The target is a cyclic-phosphate processing receiver domain-containing protein from Pseudomonadota: MKVYLDDERLTPAGWTRVYWPEEAIALLEAGGVTHISLDHDLGDDEHGTGYDVVLWIEEAVMTRGFMPPQMSVHSANSSARQKMEHGIQSIWRYLDQRV

The starting design is a 94-residue minibinder: VDEQLRSLIRLLRRYAREGNDRLANAVYWALGLFAVMYIDRVSPETMSEVGDALDGYWPRMSPEAQATNRRRRGNAARSQPEKFRKFVEAYEAR

This is the structural model for those sequences.
């Protein structure tokens, strides 16, 4: 399953849309997610942002050996994208070091 | 597939029992979406469990959450019409 976290953009062909971090996280926990693409701004920062998913994946990888999907960011917010991409890179560096 | 669906059912029921509407609503959406997307791999027994879990939780959702879910289901059905059709057939056959 390719998961697309976004509240507004058209869902790309072959991808499945979720609207909030909790929905993406529930699918990640169940397994079967091969790719996830994250927007940051989901329309209500109090309900959460795409960065919450990155943080959840990081914790899951580091504490429980979670195997993350392929991760990408499609946010137009350049500082949010940079922060999320740094978090994703940190996850892969951690996995690389654990060999 | 069947194990992942059963895990989502347990999680839905746990959050519903705890009164955590936000997380229960999120798991409800994830459960239905997973069942649709993997419909070709779901056993009849697990599909029955999925249907029972979805039906059991639906009445506890607020009218606003139900309306949002109906809109999202409509969008998902247009994106994945064959999978959604198969899901509906399996759901009705249980």
């Amino acid at each position: 399953m390719k998961v697309y976290l976004d509240d507004e953009r058209l869902t790309p062909a072959g991808w499945t849309r979720v609207y909030w971090p909790e929905e993406a996280i529930a699918l990640l926990e169940a397994g079967g997610v091969t790719h996830i693409s994250l927007d940051h701004d989901l329309g209500d920062d109090e309900h959460g942002t795409g960065y919450d998913v990155v943080l959840w994946i990081e914790e899951a990888v580091m504490t429980r050996g979670f195997m993350p999907p392929q991760m990408s960011v499609h946010s137009a917010n350049s500082s949010a994208r940079q922060k999320m991409e740094h978090g994703i890179q940190s996850i892969w560096r951690y996995l690389d070091q654990r060999v | 597939v069947d194990e992942q669906l059963r895990s989502l059912i347990r999680l839905l029921r746990r959050y519903a029992r705890e009164g955590n509407d936000r997380l229960a609503n999120a798991v409800y959406w994830a459960l239905g979406l997973f069942a649709v997307m993997y419909i070709d791999r779901v056993s009849p027994e697990t599909m029955s469990e999925v249907g029972d879990a979805l039906d059991g939780y639906w009445p506890r959702m607020s009218p606003e959450a139900q309306a949002t879910n109906r809109r999202r289901r409509g969008n998902a059905a247009r994106s994945q019409p064959e999978k959604f059709r198969k899901f509906v057939e399996a759901y009705e056959a249980r």

The site centers on a helical stretch of the target carrying acidic Glu22 and Glu23 and nonpolar Ala26, Leu27 and Ala30, with Met1, Thr16 and Tyr19 nearby. The binder covers it mainly with helix 2, helped by helices 1 and 4.

All structures and binding changes here are computed, not measured. Each mutant is built on and compared with the reference, the best design so far.

Q: Binder Ala30, in helix 2, rests against target Leu27. Which way does predicted affinity move with Ala30 to Tyr?

A: Sharply downward. No reliable bound structure emerges, probably because a bulky ring cannot fit where a methyl group sat.

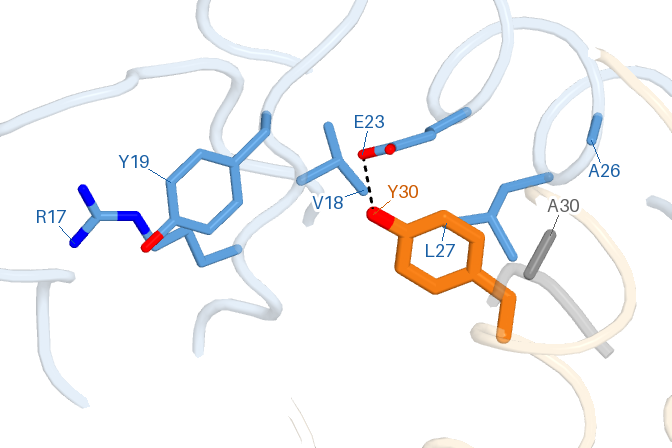
Binder Ala30 to Tyr near target Glu23 and Leu27, with the old side chain gray, the new one orange and target residues blue. The close-ups each come from a single predicted structure, whose polar contacts are dashed; only those that persist from model to model count as bonds in the text.

Q: Binder Ala26, in helix 2, touches target Glu22 and Glu23. Does Ala26 to Arg strengthen the hold?

A: No, predicted binding stays roughly where it was. Arginine adds a salt bridge to target Glu22, contact with Trp20 and a hydrogen bond to the His47 backbone. Binder Tyr38 loses its hydrogen bond to the target Met1 backbone, which may offset the gains. Alanine stays.

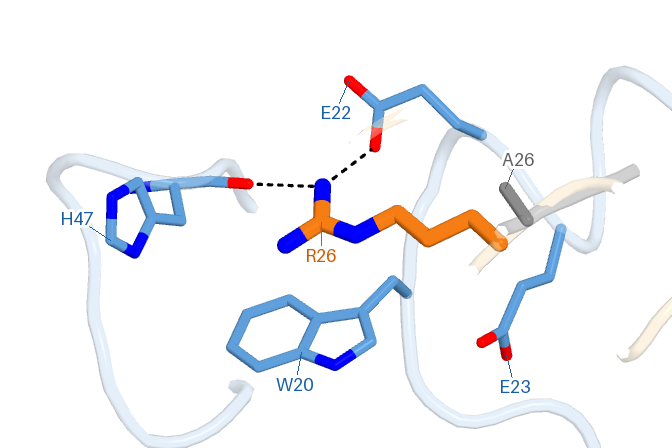
Binder Ala26 to Arg, with target Trp20, Glu22, Glu23 and His47.

Q: Further along helix 2, binder Phe34 lies against target Met1 and Leu27. Which binds more strongly, the reference or a mutant combining Ala26 to Lys with Phe34 to Trp?

A: The reference, by a wide predicted margin. The mutant has no convincing placement. Tryptophan may crowd the interface, but either mutation could be responsible.

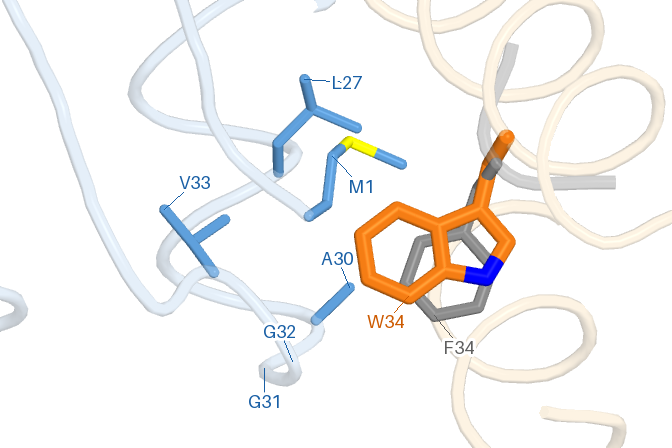
Binder Phe34 to Trp, with target Met1, Leu27 and Ala30.

Q: Binder Val27 in helix 2 grazes target Ala26, while binder Arg72 in helix 4 contacts target Tyr19 and pairs with Glu23. Does Val27 to Phe plus Arg72 to Met reduce affinity?

A: Yes, predicted affinity falls, and the binding geometry becomes uncertain. Methionine cannot form the salt bridge and phenylalanine adds bulk, so both may contribute.

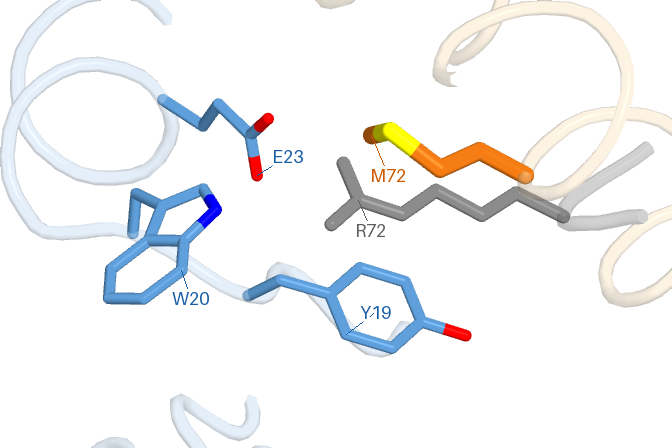
Binder Arg72 to Met, with target Tyr19, Trp20 and Glu23.

Q: Binder Phe34 to Ala removes the ring that meets target Met1 and Leu27. What is the outcome?

A: Improved predicted binding, making this the new reference. Alanine hardly reaches either residue, and binder Gln4 gains contact with target Gly31. Binder Met37 loses contact with target Thr16, and binder Tyr38 its hydrogen bond to target Met1. These contacts don't explain the gain; perhaps the ring was too bulky for comfortable seating.

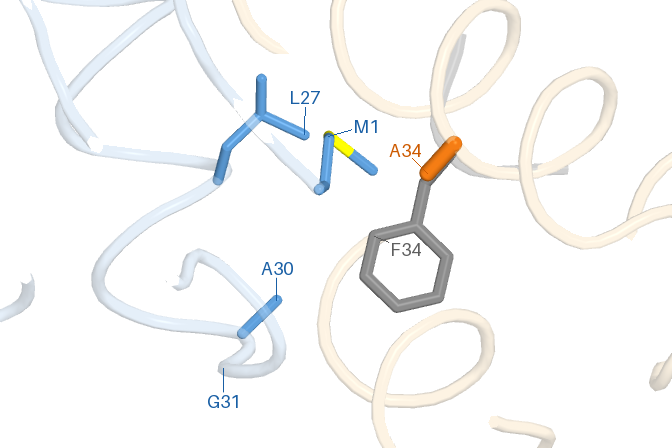
Binder Phe34 to Ala, with target Met1, Leu27 and Gly31.

Q: Binder Leu23, in helix 2, leans on target Glu22. Where does affinity go with Leu23 to His?

A: Essentially nowhere, the prediction says, so leucine stays. Histidine touches the same glutamate, suggesting that this contact needn't be strictly hydrophobic.

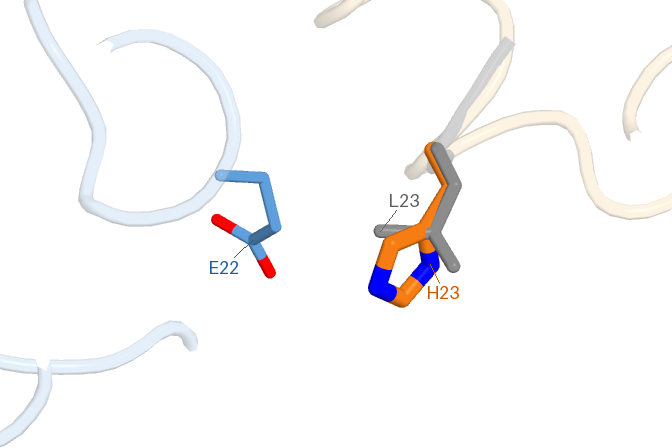
Binder Leu23 to His, beside target Glu22.

Q: Binder Arg14 in helix 1 has no lasting target contact, and binder Met37 in helix 2 skims target Met1 and Thr16. Does Arg14 to Ser with Met37 to Pro strengthen binding?

A: No, predicted binding gets much weaker, with no dependable complex. Proline tends to break helices and is the likelier culprit, though neither mutation is tested alone.

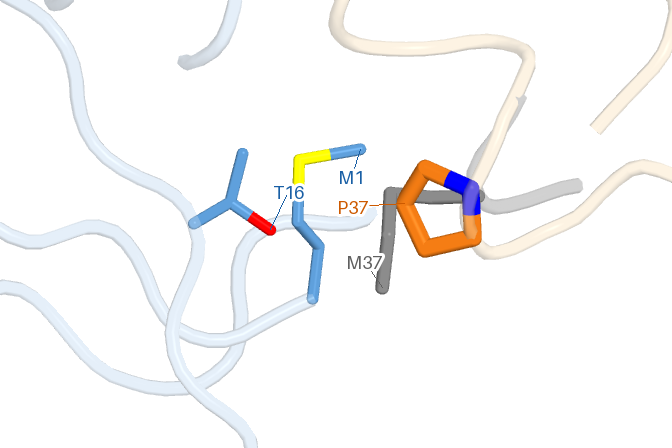
Binder Met37 to Pro, laid onto the reference pose near target Met1 and Thr16.

Q: Binder Ala26 to Asn puts a short polar side chain where alanine meets target Glu22 and Glu23. How does it rank against the reference?

A: The reference is predicted to bind far more strongly, and the mutant's position is unresolved. Size alone can't explain this, since arginine was tolerated earlier. Asparagine favors helices less and may bury an unpaired amide, whereas arginine can reach outward to a partner.

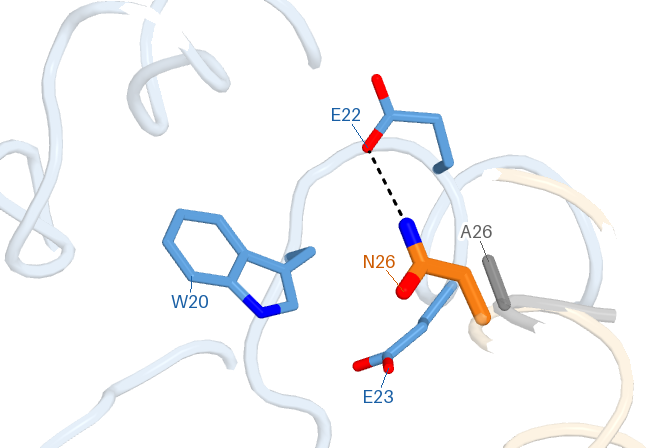
Binder Ala26 to Asn, with target Trp20, Glu22 and Glu23.

Q: Binder Gln4, in helix 1, sits against target Ala30 and Gly31. Does Gln4 to His reduce affinity?

A: No, it leaves predicted affinity about as is, and is not kept. Histidine hydrogen-bonds to the target Ala30 backbone and touches Gly31 and Gly32. Either polar side chain seems to suit this edge.

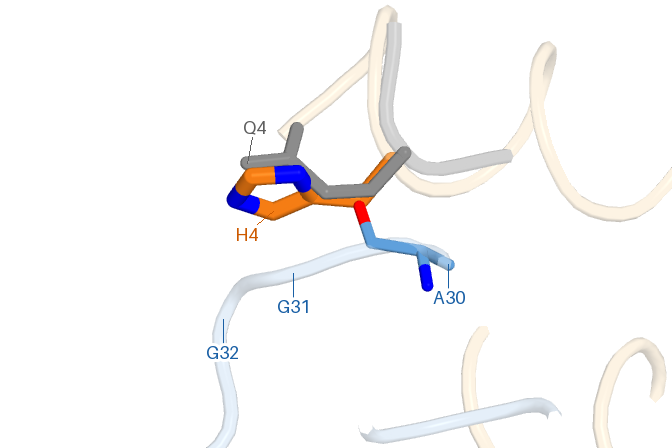
Binder Gln4 to His, with target Ala30, Gly31 and Gly32.

Q: Binder Ala30 meets target Leu27, and binder Tyr38, also in helix 2, touches target Met1 and hydrogen-bonds to the Gly32 backbone. What comes of Ala30 to Leu with Tyr38 to Phe?

A: Severely impaired predicted binding, without a trustworthy structure. Added bulk at 30 or the missing hydroxyl at 38 could be responsible.

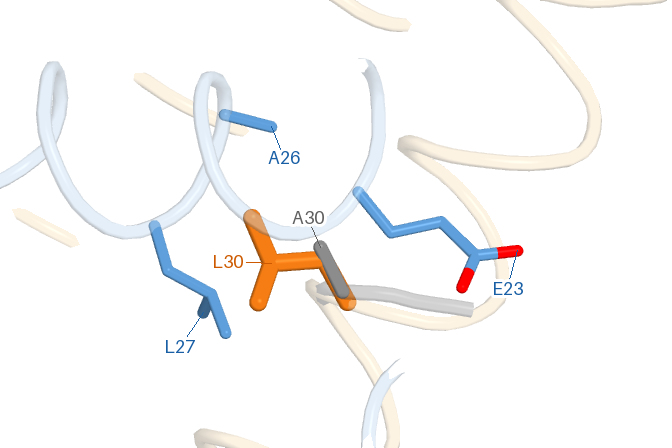
Binder Ala30 to Leu, laid onto the reference pose near target Glu23, Ala26 and Leu27.

Q: Which way does affinity move with binder Ala30 to Leu alone, opposite target Leu27?

A: Steeply downward in the prediction, again with no settled complex. Leucine is enough to do the damage with binder Tyr38 intact. Together with Ala30 to Tyr, this suggests very little room here.

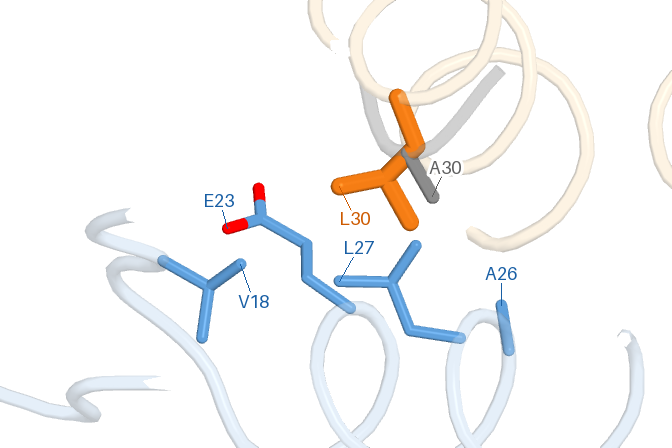
Binder Ala30 to Leu, with target Val18, Glu23, Ala26 and Leu27.

Q: Binder Trp29 in helix 2 lies on target Tyr19 and Glu23, and binder Ala26 on target Glu22 and Glu23. Does Ala26 to Leu with Trp29 to Tyr tighten the hold?

A: No, modelled binding is far weaker, and no clear arrangement appears. Leucine may suit the acidic patch poorly, or the smaller ring may cover too little; the effects can't be separated.

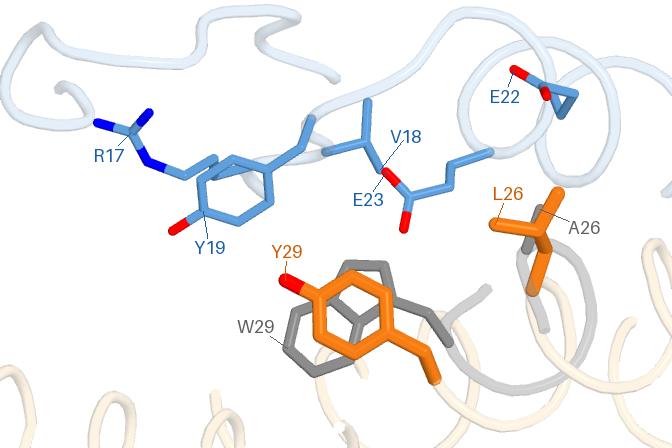
Binder Trp29 to Tyr and Ala26 to Leu, with target Tyr19, Glu22 and Glu23.

Q: Binder Gln4 touches target Ala30 and Gly31, while binder Ala34 just brushes target Met1 and Leu27. Which binds more strongly, the reference or Gln4 to His with Ala34 to Gly?

A: The reference is predicted to be far stronger; the mutant can't be placed reliably. Histidine alone was neutral, which points to glycine, whose flexibility probably destabilizes helix 2.

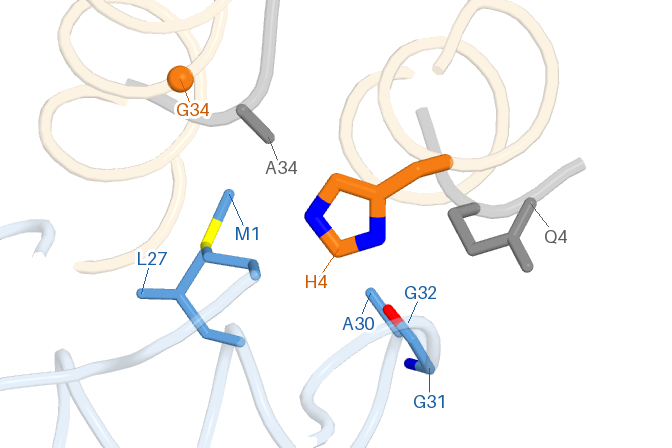
Binder Gln4 to His and Ala34 to Gly, with target Met1, Leu27, Ala30 and Gly31.

Q: Binder Leu11, in helix 1, only just reaches target Ala26 and Glu29. Does Leu11 to Met reduce affinity?

A: No, it raises predicted affinity and becomes the reference. Methionine settles against target Ala26, Glu29 and Ala30, and binder Met37 regains target Thr16. The longer, unbranched chain probably reaches surface that leucine cannot.

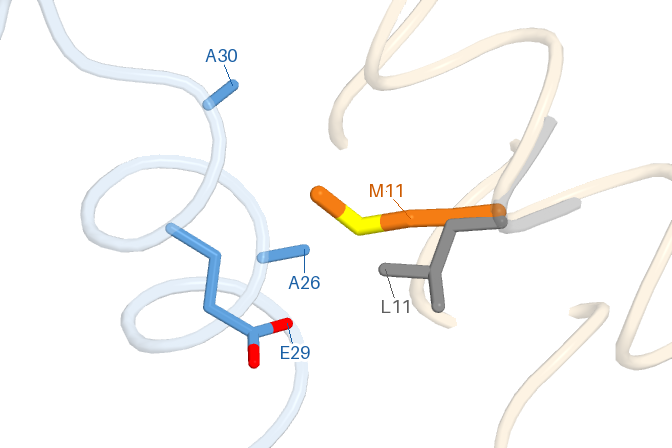
Binder Leu11 to Met, with target Ala26, Glu29 and Ala30.

Q: Binder Leu8 in helix 1 covers target Ala26 and Ala30, and binder Asn75 in helix 4 hydrogen-bonds to target Tyr19. What results from Leu8 to Phe with Asn75 to Arg?

A: Greatly impaired predicted binding, with no credible docking. Both replacements are larger, so crowding at either site is plausible, as is losing the hydrogen bond.

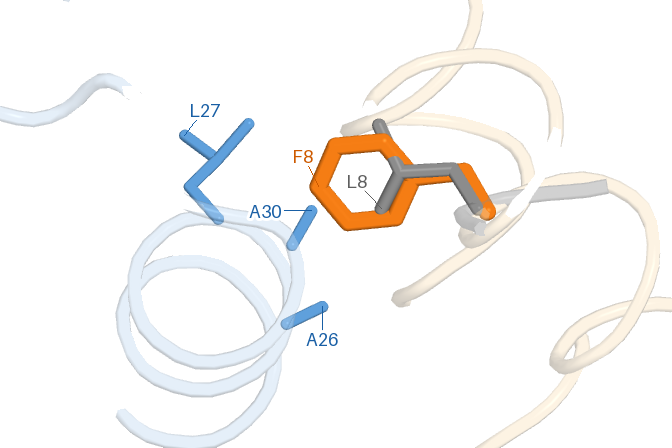
Binder Leu8 to Phe, laid onto the reference pose near target Ala26, Leu27 and Ala30.

Q: Binder Ala34 makes only glancing contact with target Met1 and Leu27. Which way does affinity move with Ala34 to Leu?

A: Downward, as computed. Leucine contacts target Met1, but binder Met37 loses target Thr16. Like phenylalanine, it may keep the helix from seating well.

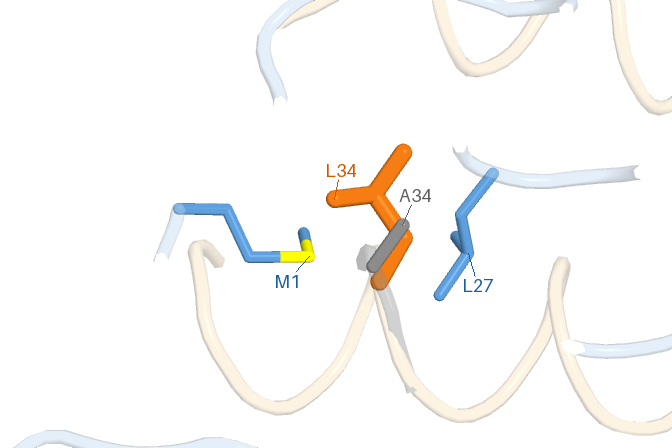
Binder Ala34 to Leu, with target Met1 and Leu27.

Q: Binder Leu33 in helix 2 rests on target Thr16, while binder Ser79 in helix 4 has no consistent target contact. Does Leu33 to Ala with Ser79 to Glu strengthen binding?

A: Yes, predicted binding is much stronger, and both mutations are kept. Glutamate forms a salt bridge with target Arg17 and hydrogen-bonds to the backbone and side chain of target Thr11. Binder Ala33 makes little contact, but binder Trp29 gains target Val18 and binder Met37 gains target Gly14. Binder Arg22 loses its hydrogen bond to the target His47 backbone. A new polar anchor and closer seating may both help, though their shares are unknown.

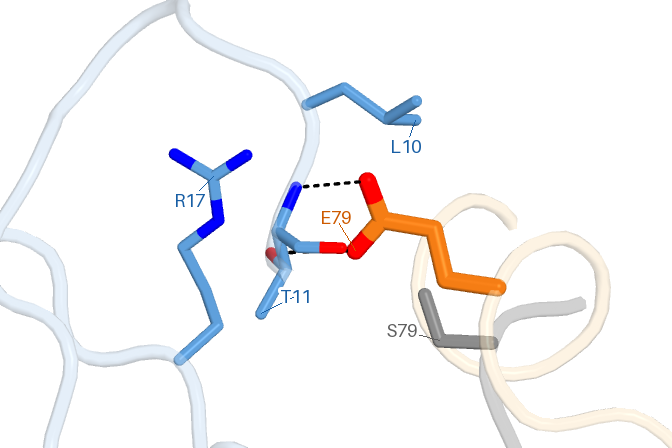
Binder Ser79 to Glu, with target Leu10, Thr11 and Arg17.

The best design overall carries Leu11 to Met, Leu33 to Ala, Phe34 to Ala and Ser79 to Glu. It has a confidently modelled interface and is predicted to bind far better than the start.

Its sequence is: VDEQLRSLIRMLRRYAREGNDRLANAVYWALGAAAVMYIDRVSPETMSEVGDALDGYWPRMSPEAQATNRRRRGNAAREQPEKFRKFVEAYEAR

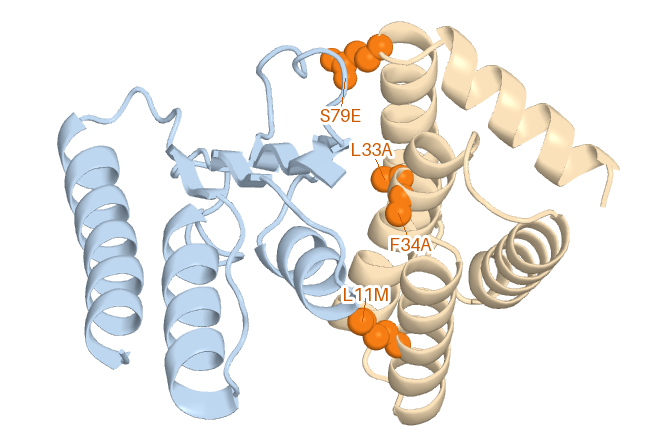
The final complex, with the target pale blue, the binder pale orange and side chains that differ from the start as orange spheres.

The predictions favor a binder whose helix 2 lies close to the target, with alanine at 30 and 34 and, alongside Glu79, at 33. Alanine also suits binder position 26, where arginine is tolerated. Larger side chains surround this low patch: binder Leu8 and Met11 cover target Ala26 and Ala30, binder Trp29 lies on target Val18, Tyr19 and Glu23, and binder Met37 and Tyr38 reach target Thr16 and Met1.

Complementary charges complete the modelled interface, with binder Arg22, Arg72 and Glu79 pairing with target Glu22, Glu23 and Arg17, respectively. Binder positions 4 and 23 accept histidine without benefit. The predictions argue against bulk at binder positions 30 and 34, asparagine at 26, and probably glycine or proline within helix 2.